Designing a minibinder for a DUF2116 family Zn-ribbon domain-containing protein from Bacteroidota

Target sequence: MTLKRCQECEREILGRTDKKYCSDMCRNNYNNRERSKEHQIVRQINCMLLRNRKILSRLLTSKVSKISRNKLMEQGFHFGYCTSTYTTRKGETYLFCYEYGFLELADGQFCLVKRAEQY

Starting binder: QNLEGARLLFEVAAGDRDFYQYETPSGRYIIRYFRTGEPDRSTLIPVPPGMDPLDGLRETVDEVMAQ

This is the structural model for those sequences.
């Protein structure tokens, strides 16, 4: 008889069984913890995306459509995070945090735009 | 707005002006408004049908702002 151990508490599971857990409590605890780990990454990325969106929204509402990289960084902007990209026919790639887009220009400034989303 | 069938695509502000790009059944257009003192100075600027809407918006903004 091969010894089996609970995947959650590591106690020995006795008898002939294919059980992975010694109890329903251990099974539920393990599954809840694994689900929580998977969701933490998504929540962290969403936080950065929503912060970016809030910054861009504030700038465009204040009629700022061009801004330096340094001024964006000072507001806590996360340049590598977007929900989508769009490359124009001339080869310029806009990054979008939901409805708000940004494009890095050759002079190091960023050009901002709002797209109309269908919601 | 009174553009029946028009769908807003993009908007941007530059200087003292606001730019709104619409897709309409008759074509794609950018409307430029002045933000101060002159509400009847809006201009309807056509965007060529083969041009990317963001390329057209940026080109129009650059041209208008260059004077």
């Amino acid at each position: 008889m091969t010894l089996k151990r609970c995947q959650e508490c590591e106690r020995e599971i006795l008898g002939r069984t294919d059980k992975k857990y010694c109890s329903d409590m251990c099974r539920n605890n393990y599954n809840n913890r694994e689900r929580s780990k998977e969701h933490q990454i998504v929540r962290q990325i969403n936080c950065m995306l929503l912060r970016n969106r809030k910054i861009l929204s504030r700038l465009l509402t204040s009629k700022v459509s061009k801004i330096s990289r340094n001024k964006l960084m000072e507001q806590g902007f996360h340049f590598g995070y977007c929900t989508s990209t769009y490359t124009t026919r001339k080869g310029e790639t806009y990054l979008f945090c939901y409805e708000y887009g940004f494009l890095e220009l050759a002079d190091g400034q960023f050009c901002l735009v709002k797209r109309a989303e269908q919601y | 707005q009174n553009l029946e069938g028009a769908r807003l695509l993009f908007e941007v502000a530059a200087g003292d002006r606001d730019f709104y790009q619409y897709e309409t059944p008759s074509g794609r257009y950018i409307i430029r408004y002045f933000r101060t003192g002159e509400p009847d100075r809006s201009t309807l600027i056509p965007v060529p049908p083969g041009m990317d809407p963001l390329d057209g918006l940026r080109e129009t903004v650059d041209e208008v702002m260059a004077q």

Every structure and outcome here comes from computer prediction, and none is measured in an experiment.

1. What happens if the binder changes from L to F at position 54, in its helix? The mutation is predicted to impair binding. L54 rests against the target's Y86, Y94 and V113, whereas with F54 the model cannot place the binder with confidence. Both side chains are hydrophobic, so the likely difficulty is shape: a rigid ring may not fit where a branched leucine does. The starting design remains the baseline.

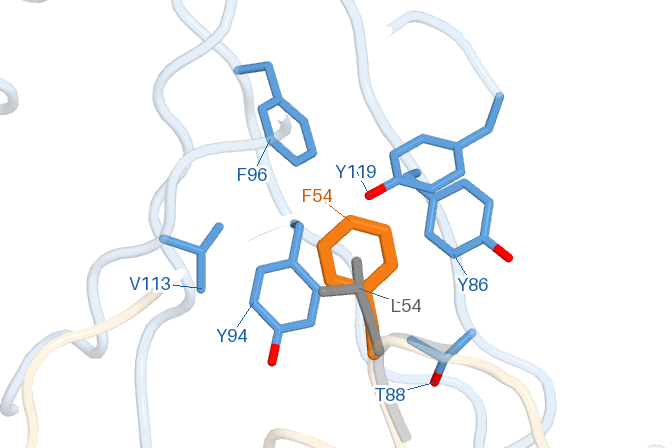
L to F at binder position 54, with the old side chain gray, the new one orange and target residues, including Y86, Y94 and V113, blue. The close-ups each come from a single predicted structure, whose polar contacts are dashed; the text counts only contacts that most of the models share.

2. What about L to R at position 54, together with L to F at position 8 in the first strand? This pair underperforms in silico and is dropped. In the baseline, L8 lies against the target's A116 and L54 against its tyrosine-rich patch, but the variant has no reliable bound position. A charged arginine plausibly suits that patch poorly, though the change at position 8 could also be responsible.

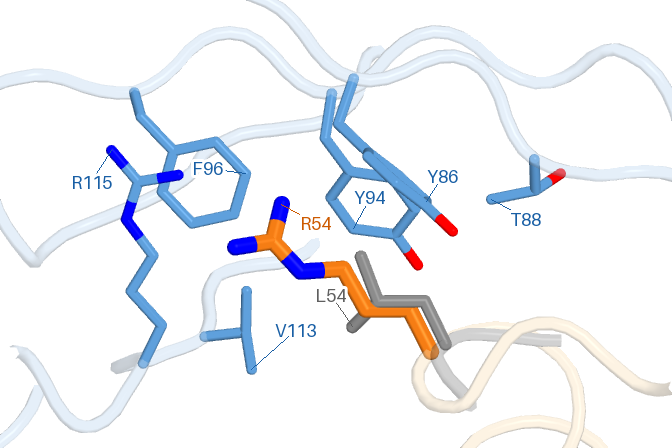
L to R at position 54, overlaid on the earlier pose near target Y86, Y94 and V113.

3. How does the binder respond to A to G at position 13, in the first strand, and R to M at position 58, in the helix? Predicted binding is about the same, so the baseline stays. A13 touches the target's K63 and hydrogen-bonds through its backbone to S65, while glycine only grazes them. M58 still meets target C111 but gives up the arginine's salt bridge to E92 and its contact with L105. That salt bridge appears dispensable, unless something offsets its loss, such as a new contact between binder D52 and target R89.

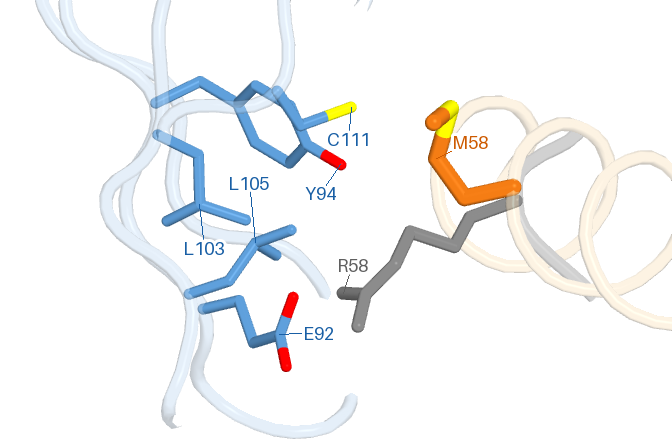
R to M at position 58, beside target E92, L105 and C111.

4. What comes of combining R to Y at position 17, M to E at 51, R to Y at 58 and E to R at 59? The variant outperforms the baseline by a wide margin in silico, and all four mutations are carried forward. Y58 trades the salt bridge to target E92 for hydrogen bonds to the backbone of S65 and L112, and lies against K66 and C111. Tyrosine offers both a broad ring and a hydrogen-bonding tip, which may suit this spot.

Elsewhere on the binder, Y17 in the second strand makes no lasting contact, E51 in a loop just brushes target R89, and R59 in the helix loses the salt bridge to target K90. Y58 is the most visible explanation, but it is not tested alone.

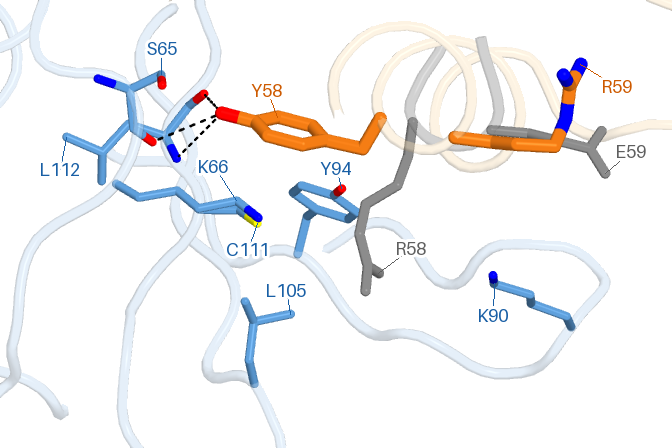
R to Y at position 58 and E to R at 59, with target S65, K66, K90, C111 and L112.

5. Does A to P at position 13 make a difference? The predicted effect is roughly neutral, and the mutation is not kept. Where alanine touches the target's K63, the proline ring also reaches L60 and S65, and its backbone hydrogen-bonds to S65. Meanwhile, binder V12 and Y58 lose their contacts with S65, and Y58 parts from target K66. The gains and losses may simply cancel.

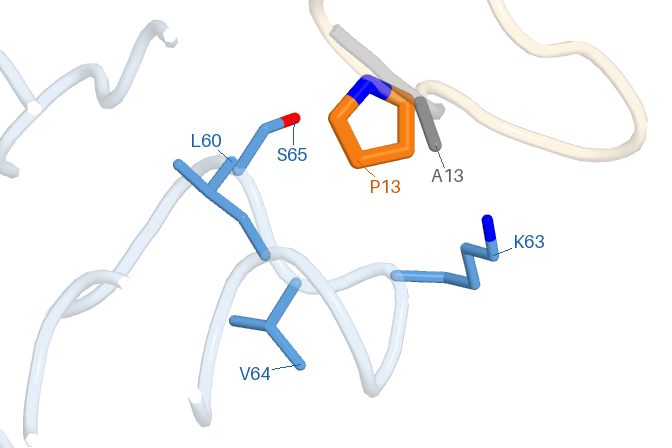
A to P at position 13, next to target L60, K63 and S65.

6. What is the effect of D to A at position 55, in the helix? Predicted binding is much weaker, so the baseline stands. D55 nestles against the target's T88 and K90, hydrogen-bonding to T88 and to the backbone of K90. An alanine side chain can form no such bonds, and the variant yields no trustworthy complex. Since this is the only mutation, the aspartate looks like an anchor for the helix.

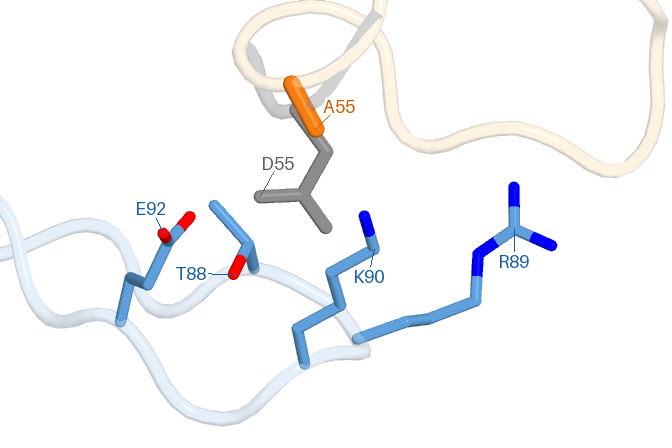
D to A at position 55, facing target T88, R89 and K90.

7. Suppose the binder takes F to Q at position 10, R to K at 35, D to R at 52 and L to Y at 57: how does it fare? It comes out far behind in the prediction and is discarded. In the baseline, F10 covers the target's V113 and R115, and D52, in the loop before the helix, hydrogen-bonds to Y86 and touches T88 and R89. R35 in the third strand lies by target K63, and L57 in the helix skims V113.

The variant has no dependable placement. Losing the aromatic ring at 10 and putting a positive charge near target R89 are both plausible causes, but they cannot be separated from each other or the remaining mutations.

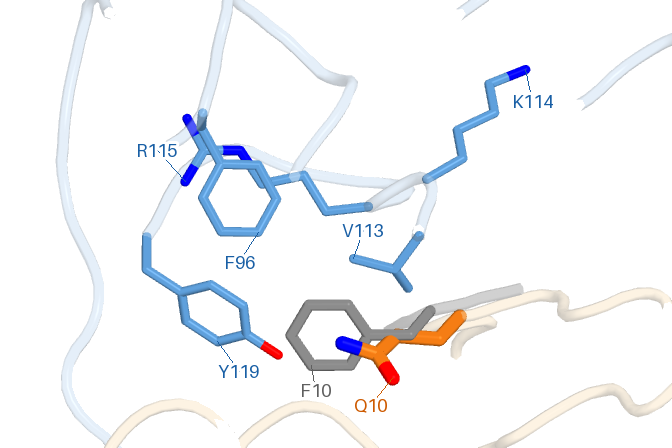
F to Q at position 10, superimposed on the earlier pose near target V113 and R115.

8. And what of F to N at position 10, E to D at 11, R to F at 35 and E to R at 51? The predicted effect is strongly negative, and none is retained. The model cannot settle on how this variant binds. Again a polar residue replaces F10, and the shorter D11 replaces a glutamate that lies along the target's K114 and pairs with it backbone to backbone. F35 removes a positive charge near target K63, while R51 adds one near R89. Position 10 is a recurring suspect, though still not isolated.

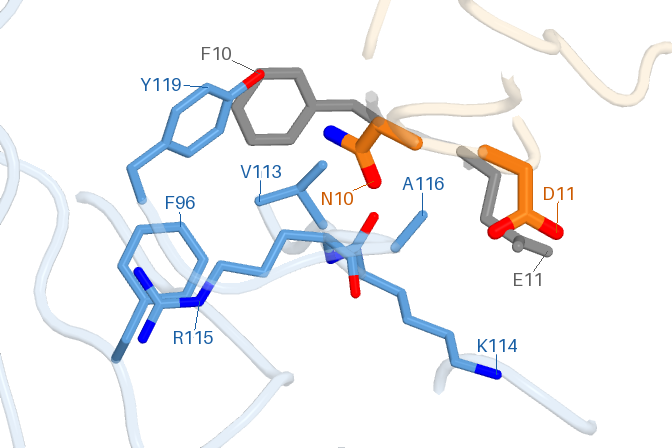
F to N at position 10 and E to D at 11, overlaid on the earlier pose beside target V113, K114 and R115.

9. What does R to A at position 28, in the third strand, do? It is predicted to improve binding greatly and enters the baseline. Neither side chain makes sustained contact with the target, so the effect is presumably indirect. Around the target's K63, binder R35 and its like charge withdraw, while T36 and the backbone of Y17 form hydrogen bonds. Binder V12 also shifts from target S65 to V113. The contacts do not reveal why this mutation causes the rearrangement.

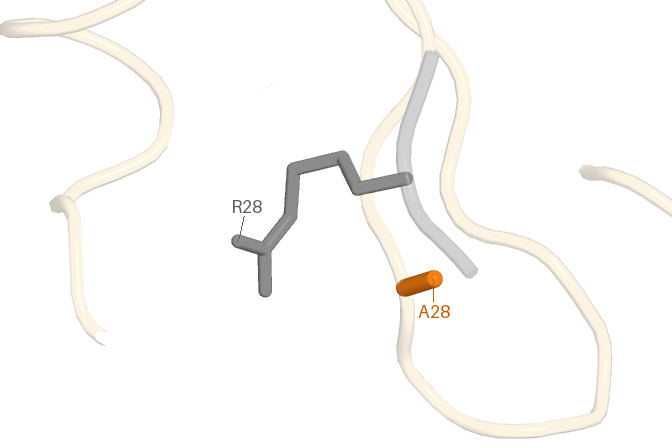
R to A at position 28, with no target residue near enough to be drawn.

10. How do F to M at position 10, A to R at 14, D to W at 16 and Y to V at 58 work together? They underperform badly in silico and are set aside. M10 keeps contact with the target's R115 but loses V113. V58 touches only target C111, without the tyrosine's hydrogen bonds to the S65 and L112 backbone. R14, in the first strand, gains a hydrogen bond to target S65 but brings positive charge close to K66, and W16 loses a faint loop contact with K63. Lost aromatic contacts and charge repulsion could each contribute.

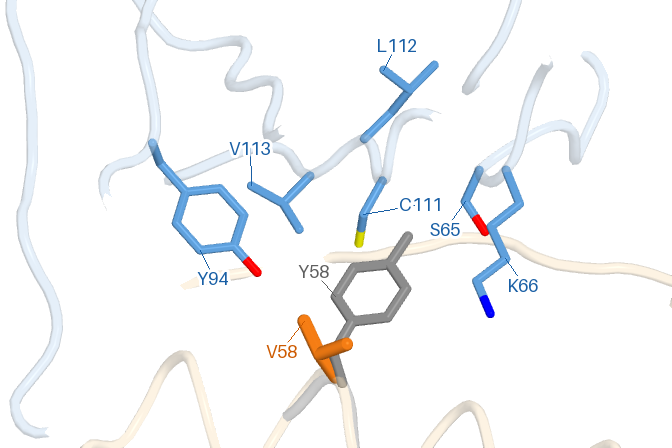
Y to V at position 58, among target S65, K66, C111 and L112.

11. What follows from R to P at position 7 and L to Q at 9, both in the first strand? Predicted binding is far weaker, leaving the baseline unchanged. R7 has no consistent target contact here, and L9 hydrogen-bonds backbone to backbone with the target's A116. The variant cannot be docked convincingly. Proline lacks a backbone NH and may distort the strand, while glutamine may support it less well than leucine does.

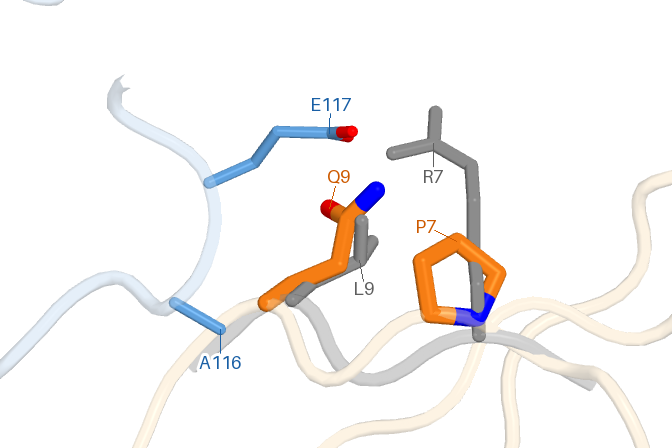
R to P at position 7 and L to Q at 9, laid over the earlier pose by target A116 and E117.

12. Where do L to W at position 9, V to I at 12, D to K at 16 and D to Q at 18 lead? The set comes out well behind in the prediction and is not adopted. W9 preserves the backbone bond to the target's A116 and adds contact with Q118, I12 still meets V113, and binder G15 gains a backbone bond to K63. However, Q18 in the second strand loses the salt bridge to K63, and K16 places a positive charge nearby. Removing acidic residues around this target lysine may outweigh the new contacts.

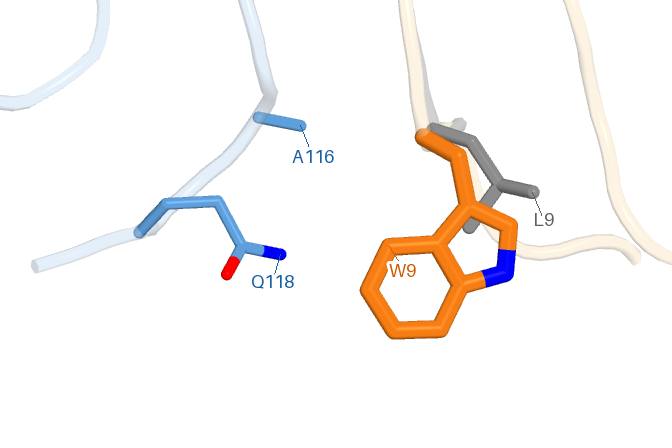
L to W at position 9, alongside target A116 and Q118.

13. What if A to P at position 13 is paired with S to P at position 42, in a loop? The pair outperforms the baseline in silico, and both prolines are kept. P13 adds the target's L60 to alanine's contact with K63. Binder G15 gains a backbone bond to K63, although L54 loses touch with target V113. Position 42 has no regular target contact before or after, but proline may stiffen its loop. P13 alone is neutral on the earlier baseline of trial 5, so the credit could belong to P42, the combination or the altered background.

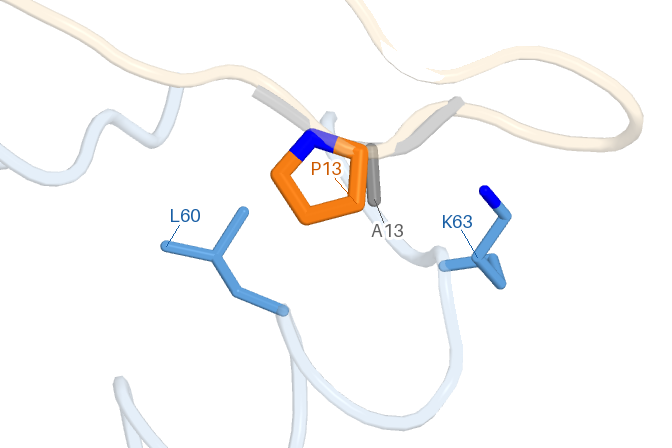
A to P at position 13, with target L60 and K63.

14. How does L to F at position 54 behave on this baseline? It is predicted to impair binding severely and is rejected. L54 now rests on the target's Y86 and Y94, and phenylalanine again leaves the binding arrangement uncertain. The same direction of effect in two backgrounds suggests that this site is selective about size and shape.

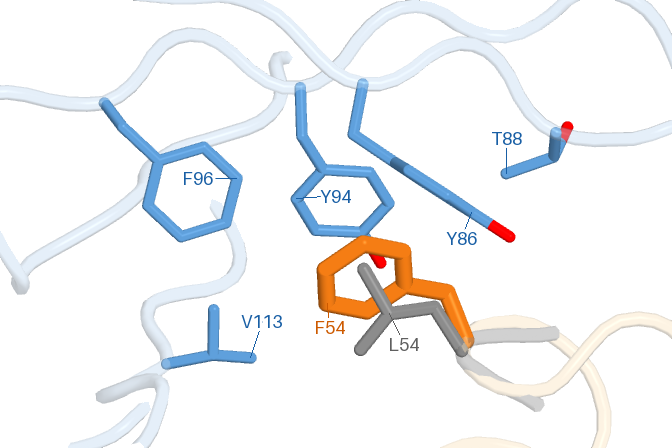
L to F at position 54, near target Y86, Y94 and V113.

15. What is the result of D to N at position 52? The predicted effect is large and negative, so aspartate stays. Asparagine keeps the hydrogen bond to the target's Y86 and the contacts with T88 and R89, but loses the bond to R89's backbone. Binder D55 also loses its bond to the backbone of target K90 and sits near the like-charged E92, and G15 loses its bond to K63. The two side chains are similar in size, so the carboxylate's charge and ability to accept hydrogen bonds probably matter.

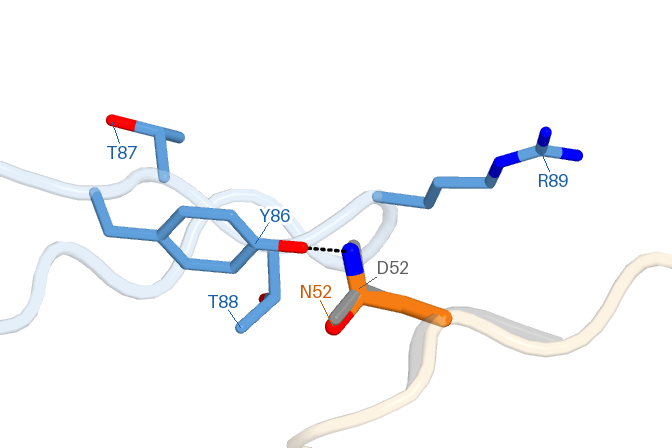
D to N at position 52, beside target Y86, T88 and R89.

16. And D to T at position 52? This variant falls far behind in the prediction and is also dropped. Threonine touches the target's T88 and R89 but hydrogen-bonds to neither Y86 nor the R89 backbone. Binder D55 again loses its bond to the backbone of target K90 and approaches E92. Both substitutions suggest that D52 helps position D55 as well as making bonds of its own.

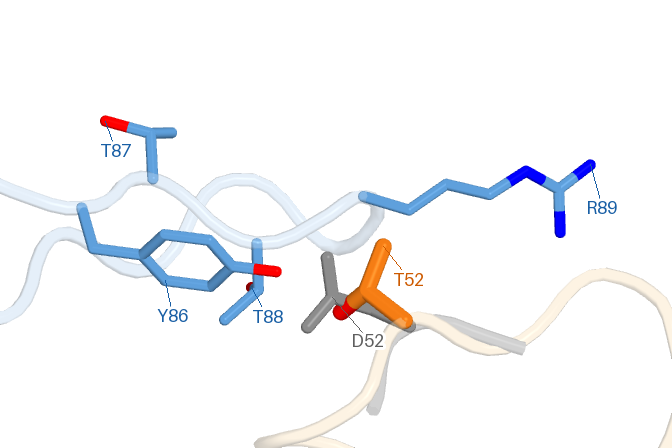
D to T at position 52, facing target Y86, T88 and R89.

17. What happens with L to F at position 9, G to A at 15, L to A at 54 and D to V at 62? Predicted binding is much weaker, and the baseline holds. No credible complex emerges. A54 has far less surface to offer the target's Y86 and Y94, and V62 cannot form the helix's salt bridge to target K66. F9 and A15 alter residues whose backbones bond to target A116 and K63, respectively. Any of these could contribute.

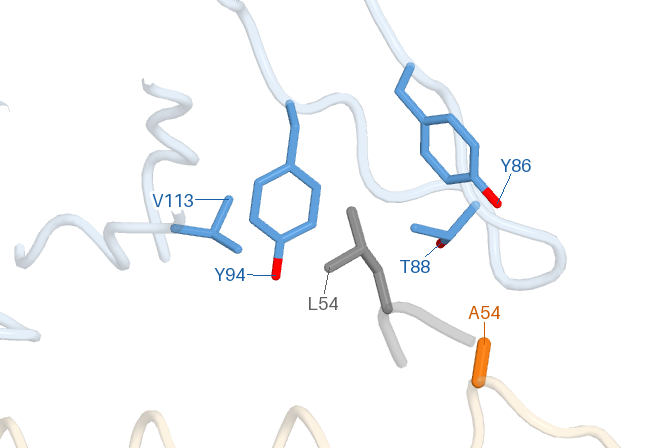
L to A at position 54, superimposed on the earlier pose near target Y86 and Y94.

The best design overall comes from trial 13. It carries P13, Y17, A28, P42, E51, Y58 and R59, has a confidently modelled interface and far outperforms the starting design in silico.

Final binder: QNLEGARLLFEVPAGDYDFYQYETPSGAYIIRYFRTGEPDRPTLIPVPPGEDPLDGLYRTVDEVMAQ

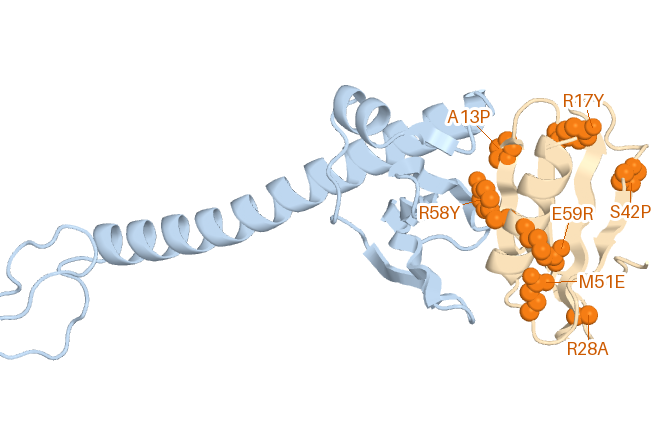
The whole final complex, with the target pale blue, the binder pale orange and side chains that differ from the start as orange spheres.

What does this target want from a binder? The predictions most clearly favor aspartates at binder positions 52 and 55, hydrogen-bonding along the target's Y86 to K90 segment, with leucine at 54 against its Y86 and Y94. They also favor alanine over arginine at 28, away from the interface.

On less direct evidence, they favor a first strand that pairs through positions 9 and 11 with target A116 and K114, an aromatic F10 over V113 and R115, and a tyrosine at 58 that reaches the backbone of S65 and L112. Acidic D18 and D62 complement the target's K63 and K66, and prolines at 13 and 42 are favored as a pair.

The clearest things to avoid, by these predictions, are phenylalanine at 54 and neutral replacements at 52 or 55. Combined mutations also counsel against polar residues at 10, charged or tiny ones at 54, proline at 7 and added positive charge near the target's K63, K66 and R89.